Reshaping a minibinder against a D-alanyl carrier protein

The surface this binder covered on its target, a D-alanyl carrier protein from Actinomycetes, was a stretch of helices and connecting loops with a mix of hydrophobic, polar and charged side chains. The 91-residue minibinder met it mainly through its first and third helices, with further contacts from its strands and an N-terminal loop. All structures and binding outcomes described here were computed predictions, not measurements.

Target sequence: MDVRAELTEFLSGATGDRIGPDEDYFARGLVNSLFALELVTFVERRFGLAVEVEDLDLDHFRTINRLTDFVHMKTAA

Starting binder sequence: SEELKEETKKRYERLSKGGLRIIIDPKEGKEYVESGKFDKLTPEEVYENYEEILKEAKKTLKSPLDYALFKLLIDSIEDEVKEEREEEEKQ

Folding the sequences together gives this model.
Amino acid sequence: MDVRAELTEFLSGATGDRIGPDEDYFARGLVNSLFALELVTFVERRFGLAVEVEDLDLDHFRTINRLTDFVHMKTAA
Amino acid sequence: SEELKEETKKRYERLSKGGLRIIIDPKEGKEYVESGKFDKLTPEEVYENYEEILKEAKKTLKSPLDYALFKLLIDSIEDEVKEEREEEEKQ
Repeated sequence: MDVRAELTEFLSGATGDRIGPDEDYFARGLVNSLFALELVTFVERRFGLAVEVEDLDLDHFRTINRLTDFVHMKTAA
Repeated sequence: SEELKEETKKRYERLSKGGLRIIIDPKEGKEYVESGKFDKLTPEEVYENYEEILKEAKKTLKSPLDYALFKLLIDSIEDEVKEEREEEEKQ
């Protein structure tokens, strides 16, 4: 499973445009705040992981690269 | 997917029982926040009242997970306003 490719496809579908791997789609307003909850839910269901209280930091979710690293960290543990 | 949207909706509904609402005005697509004693805050007002909004939410959202999810949503709003202000200062 290519985590980066999966996340890129999901975010491209959500924004209707290509998102660069280090582009902050929250800060740039490319998604709304409700999307944050959908993104957490997607990550849990797609990658079979549990997002815990201490994981809920916007810095983990704000770019494709950061989110890829987060998924790898959670699935490697 | 339909399953993803339904699960996401259930999480929003649980936050709504704790007094959180995010309202999107269909005419302009603008976000507004209702949380505890706060009624229909614009993103700018969320930025200006950030600490008080979180303080109120911590009192009303009993689950640490629900509070953390709410904070994530508020942080995304606050961060976008902060970025917009920084862009304006460069001009």

Each step made one or two swaps in the binder and compared the variant with the current lead, the best design up to that point.

The first step was E31L+E83Q. On the binder's second strand, E31 touched target N32 and hydrogen-bonded to the backbone and side chain of S33, while E83, in the third helix, rested on target A27. Against the current lead, the variant was predicted to lose heavily on binding. L31 touched only target L34, and Q83 added target R28. Leucine cannot replace a carboxylate's hydrogen bonds, a likely cost, though the swaps were not separated.

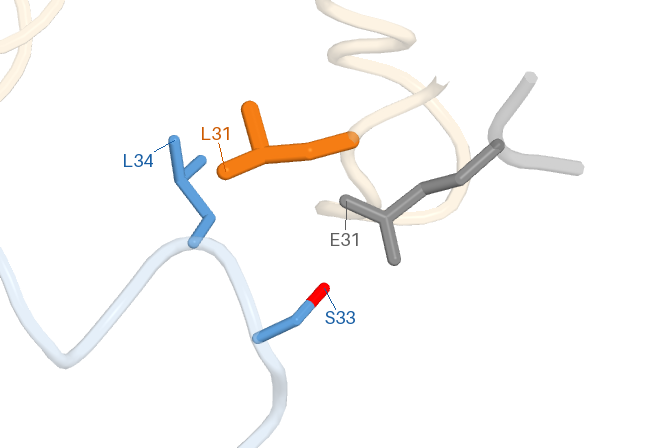
E31L beside target S33 and L34, with the old binder laid onto the new pose; close-ups show the old side chain in gray, the new in orange and target residues in blue. Only one of the repeated predictions is pictured each time, with dashes for its possible hydrogen bonds; a bond that most other predictions lack is treated as absent in the text.

Next came R11M+L73N. In the first helix, R11 touched target L37, hydrogen-bonded to T41 and formed a salt bridge with E44; L73, in the third helix, met target A36. The predicted binding advantage went to the current lead. M11 kept only the L37 contact, and N73 lay against target S33 and L37. Either the lost polar links or an amide placed beside a hydrophobic side chain could have been responsible.

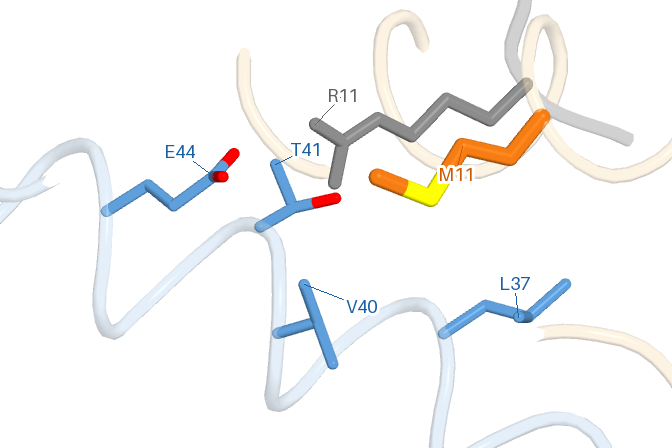
R11M with target L37, V40, T41 and E44.

K5S+A68G changed a loop lysine that only grazed target E38 and a third-helix alanine that rested on target L56. For this binder, the pair was predicted to help binding, and the variant became the current lead. S5 hydrogen-bonded to target E38 through both backbone and side chain, while G68 scarcely reached L56. Nearby, binder T8 gained hydrogen bonds to target E38 and T41, and binder L4 left target F10, T41 and F42 for L34. The new polar network seemed the likeliest benefit, but neither swap was tested alone.

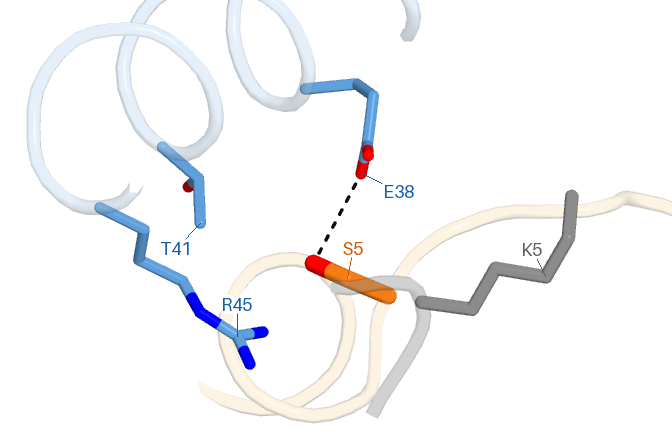
K5S with target E38, T41 and R45.

In E7I+E31F, the first glutamate had touched target T41 near the like-charged E44, and the second had hydrogen-bonded to target S33. The prediction had this variant losing to the current lead by a wide margin. I7 met target T41 and R45, and F31 lay on target S33 and L34. Any relief of charge repulsion was apparently outweighed, perhaps by the missing hydrogen bonds at position 31.

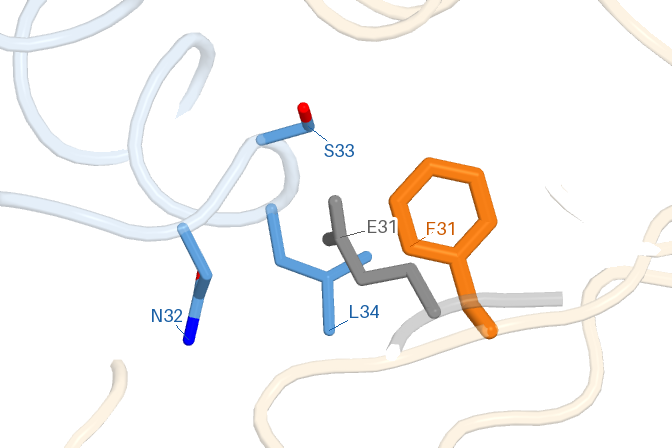
E31F with target N32, S33 and L34.

L69A+L72I altered two third-helix leucines: L69 sat against target L37 and L56, and L72 against target A36, L56, D57 and L58. The current lead held a large advantage in predicted binding. A69 hardly reached its former partners, and I72 touched target A36, L58 and F61. The pair probably left this hydrophobic patch poorly filled, especially around L56.

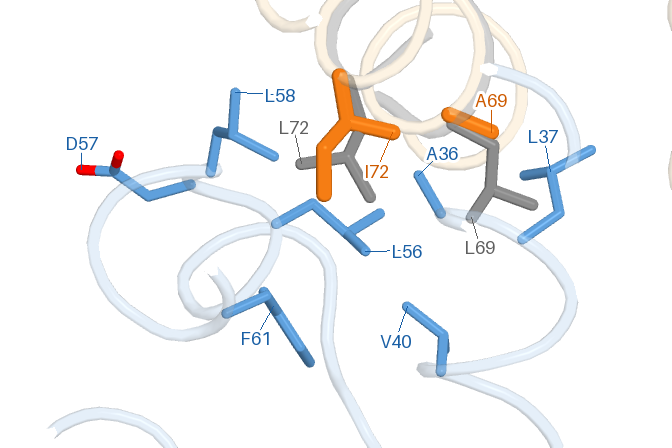
L69A and L72I with target A36, L37, V40, L56, D57, L58 and F61.

E31I+D79P replaced the glutamate bonded to target S33 and a third-helix aspartate that touched target L58, formed a salt bridge with R62 and lay near the like-charged D24. These swaps were predicted to hinder binding. I31 contacted target S33 and L34 without hydrogen bonds, and P79 met target F26. The lost polar contacts may have mattered, as may proline's tendency to distort a helix.

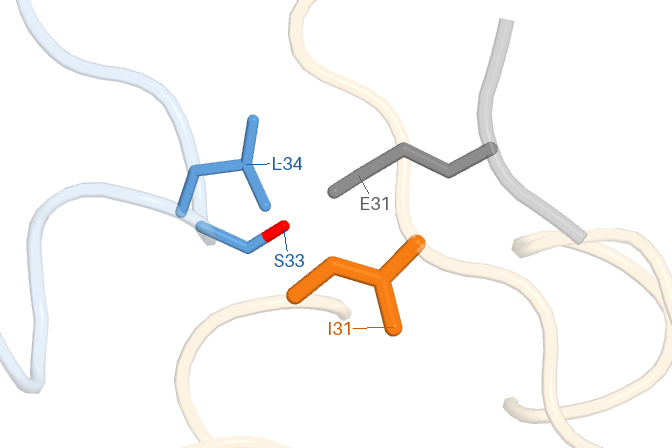
E31I with target S33 and L34, the old binder laid onto the new pose.

L4F+L72I changed the loop leucine lying on target L34 and E38, along with the leucine covering target A36 and L56 through L58. The variant was expected to tie on binding with the current lead, which stayed in place. F4 added target F35, and I72 traded target A36 for F61. Isoleucine thus looked tolerable here, which pointed toward L69A in the earlier loss, unless F4 was masking a cost.

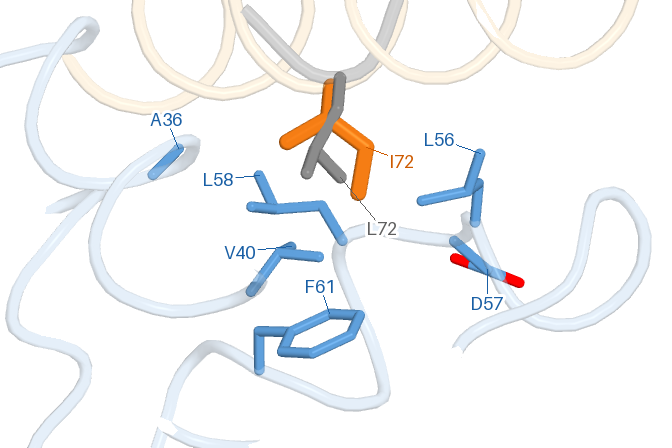
L72I with target A36, V40, L56, D57, L58 and F61.

The single swap L72Q put an amide in place of the leucine on target A36, L56, D57 and L58. The computed advantage lay overwhelmingly with the current lead. The variant could not be placed reliably on the target, so its contacts were unknown. Glutamine is close to leucine in size, which suggested that polarity was the problem at this largely hydrophobic site.

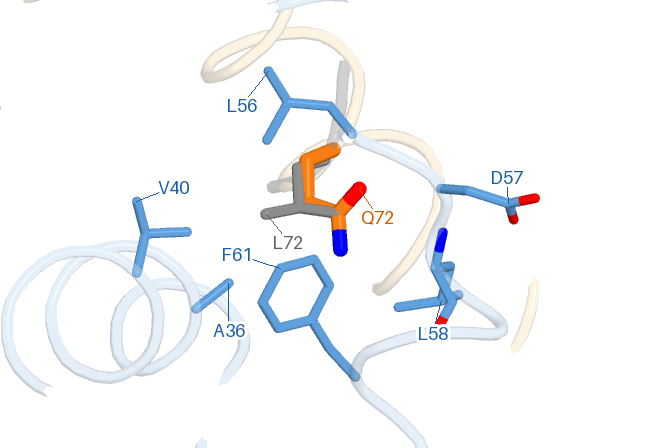
L72Q with target A36, V40, L56, D57, L58 and F61.

L15H replaced a first-helix leucine that merely brushed target L37. It was predicted to hinder binding severely. H15 made fuller contact with L37, while binder Y12 lost its own. These small shifts did not explain so large a drop; the leucine may have been supporting the binder's own fold.

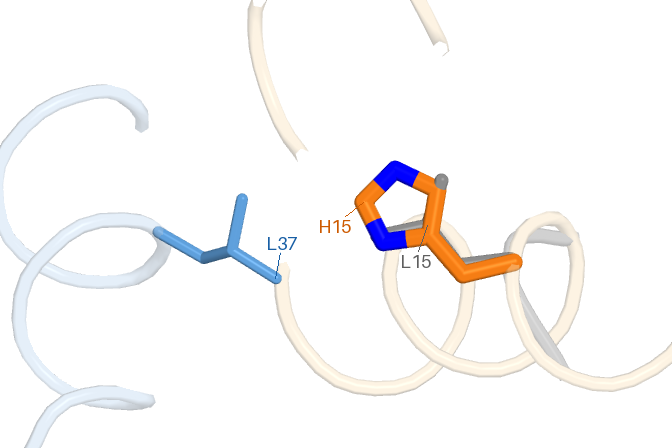
L15H with target L37.

T8W+L72D replaced a first-helix threonine, which touched target L37 and hydrogen-bonded to E38 and T41, and the leucine over target A36 and L56 through L58. Against the current lead, the modelled result was a heavy loss, with no dependable bound arrangement. A bulky tryptophan could have crowded the polar network, and a charged aspartate would be costly to bury; either might have sufficed.

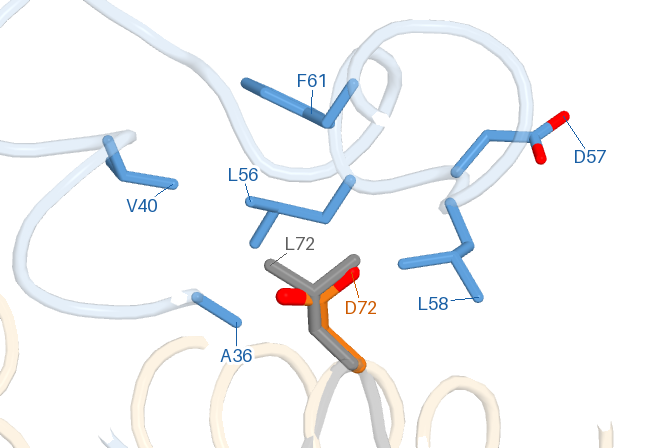
L72D with target A36, V40, L56, D57, L58 and F61, the variant laid onto the earlier design's pose.

L72F+E80Y changed that same leucine together with a third-helix glutamate resting on target G29. Neither side had a clear predicted binding advantage, so the current lead remained. F72 kept the leucine's partners and added target V40 and F61, and Y80 added target R28. The patch seemed to have room for a larger hydrophobic side chain, although the added contacts brought no evident gain.

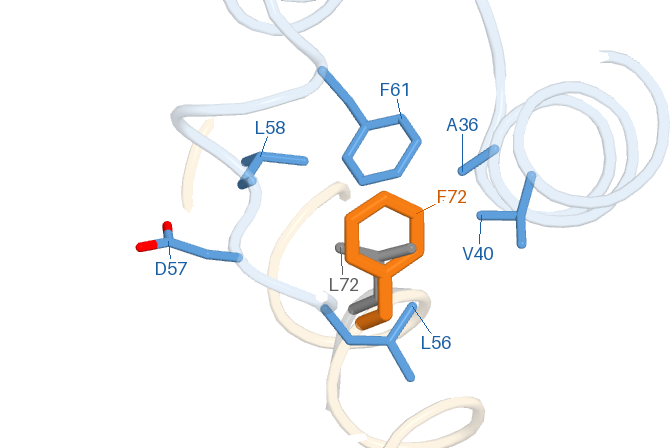
L72F with target A36, V40, L56, D57, L58 and F61.

L15N+D79Q swapped the leucine at the edge of target L37 and the aspartate paired with target R62. Together they were expected to hinder binding greatly. N15 had no consistent target contact, while Q79 touched target A27 and hydrogen-bonded to R62. Binder Y12, I22 and E31 also lost some packing. As with L15H, a polar residue at position 15 may have unsettled the binder, though D79Q could have contributed.

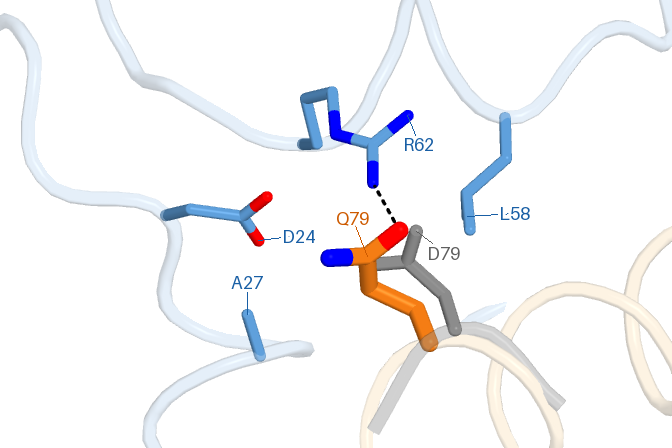
D79Q with target D24, A27, L58 and R62.

L73M altered a third-helix leucine that, in the current lead, lay against target S33, L34 and L37. The variant was predicted to win on binding and was carried forward as the current lead. M73 touched the same residues. Binder R11 replaced Y12 in contact with target L37, and binder S76 lost target L58. The swap stood alone, so the gain was its own, perhaps because flexible, unbranched methionine fitted the same surface more closely.

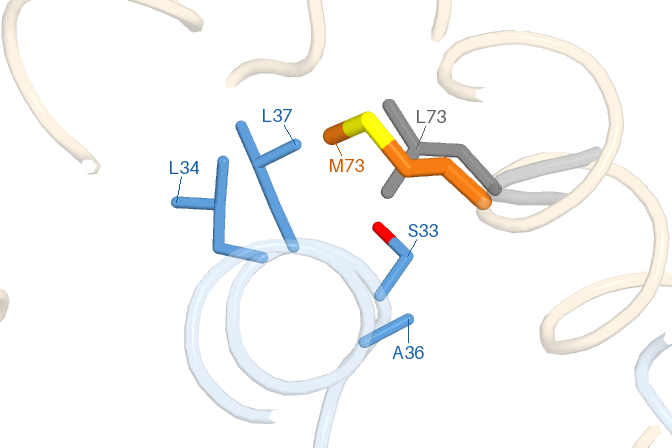
L73M with target S33, L34, A36 and L37.

D75S+D79A replaced two third-helix aspartates that both touched target L58, with D79 also near target D24 and paired with R62. The predicted advantage went to the variant, which became the current lead. S75 stayed on L58, while A79 only skimmed target A27, L58 and R62. Binder L69 gained target V40, and binder I24 lost target L34. Removing negative charge beside a leucine and near an aspartate may have been worth more than the salt bridge, though each swap's share was unknown.

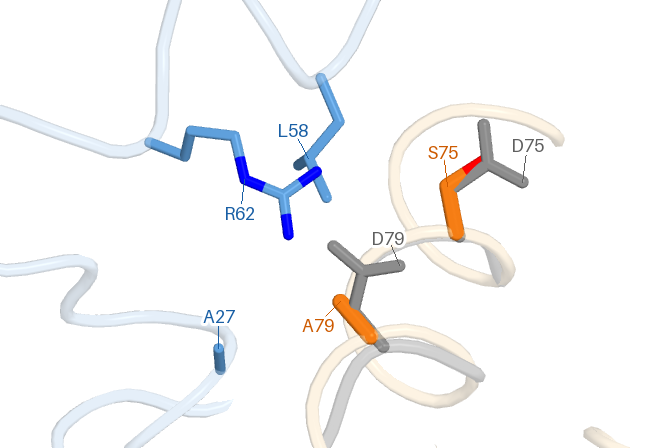
D75S and D79A with target A27, L58 and R62.

R11L+E80Y exchanged the arginine linked to target L37, T41 and E44, and the glutamate on target G29. The combination was predicted to hinder binding. L11 retained only L37, and Y80 stayed on G29. Because E80Y had already appeared in a tie, the loss of arginine's hydrogen bond and salt bridge was the likelier cause.

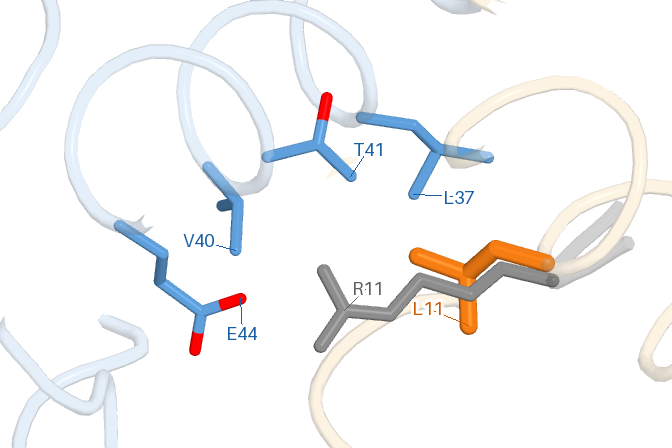
R11L with target L37, V40, T41 and E44.

L69Y changed the leucine that now covered target L37, V40 and L56. It came out as a likely tie in predicted binding, and the current lead was kept. Y69 held L37 and L56 but not V40, suggesting that an aromatic ring could supply the packing that mattered.

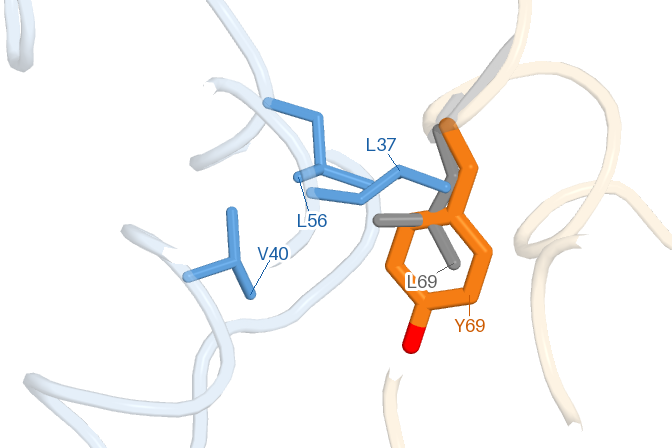
L69Y with target L37, V40 and L56.

E2I+E80K replaced a loop glutamate in faint contact with target A14 and reversed the charge next to target G29. The computed comparison gave neither design the advantage, leaving the current lead unchanged. I2 settled on target A14 and F35, and K80 still touched G29. Binder E7 also came near the like-charged target E44. These changes apparently counted for little or cancelled out.

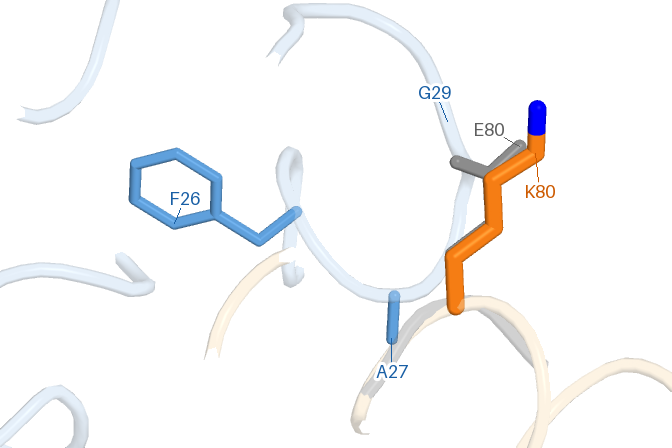
E80K with target F26, A27 and G29.

E80K+K90A combined the same reversal beside target G29 with a swap at the end of the third helix, where K90 had no lasting target contact. The pair was predicted to be binding-neutral and was not adopted. K80 remained on G29, and A90 found no steady partner. Charge at position 80 seemed to matter little.

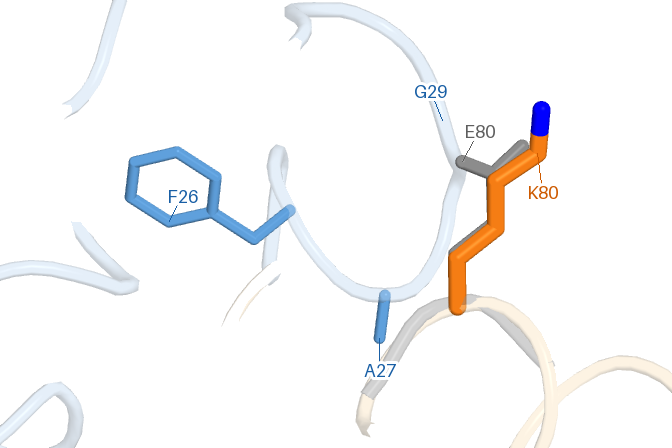
E80K beside target F26, A27 and G29.

E2A+L69V shortened both the glutamate grazing target A14 and the leucine on target L37, V40 and L56. Against the current lead, the variant was predicted to lose on binding. A2 touched A14, while V69 kept only L37. Although not isolated, the valine fitted a pattern: leucine and tyrosine packed against target L56, whereas alanine and valine appeared too short to do so.

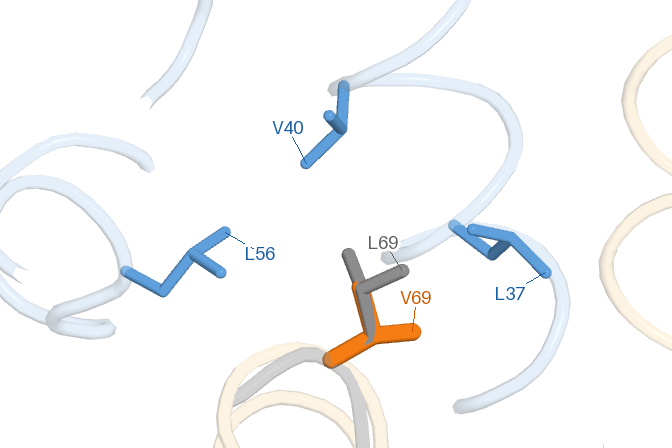
L69V with target L37, V40 and L56.

The best design overall carried K5S+A68G+L73M+D75S+D79A. It was predicted to bind far better than the starting binder, and its interface was modelled with confidence.

Final binder sequence: SEELSEETKKRYERLSKGGLRIIIDPKEGKEYVESGKFDKLTPEEVYENYEEILKEAKKTLKSPLDYGLFKLMISSIEAEVKEEREEEEKQ

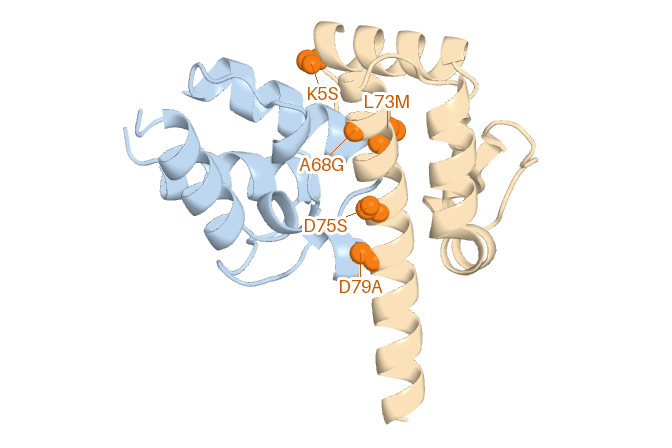
The whole final complex, with the target in pale blue, the binder in pale orange and side chains that differ from the start as orange spheres.

For this target, the predictions favored a hydrophobic face on the binder's third helix. Position 69 did best with enough length to reach target L37 and L56, as leucine or tyrosine had. Position 72, over target A36, L56, L58 and F61, suited leucine and appeared to tolerate isoleucine or phenylalanine. At 73, methionine was preferred to leucine against target S33, L34 and L37.

Around that face, the predictions favored specific polar partners: binder E31 for target S33, binder R11 for target T41 and E44, and binder S5 and T8 for target E38, with S5 having arrived alongside G68. Small, uncharged residues at 75 and 79 were favored as a pair near target L58, while position 80 appeared permissive. The predictions argued against polar residues at 72 or 15 and, on the less certain evidence of paired swaps, against short side chains at 69 and hydrophobic replacements for the binder's E31 or R11.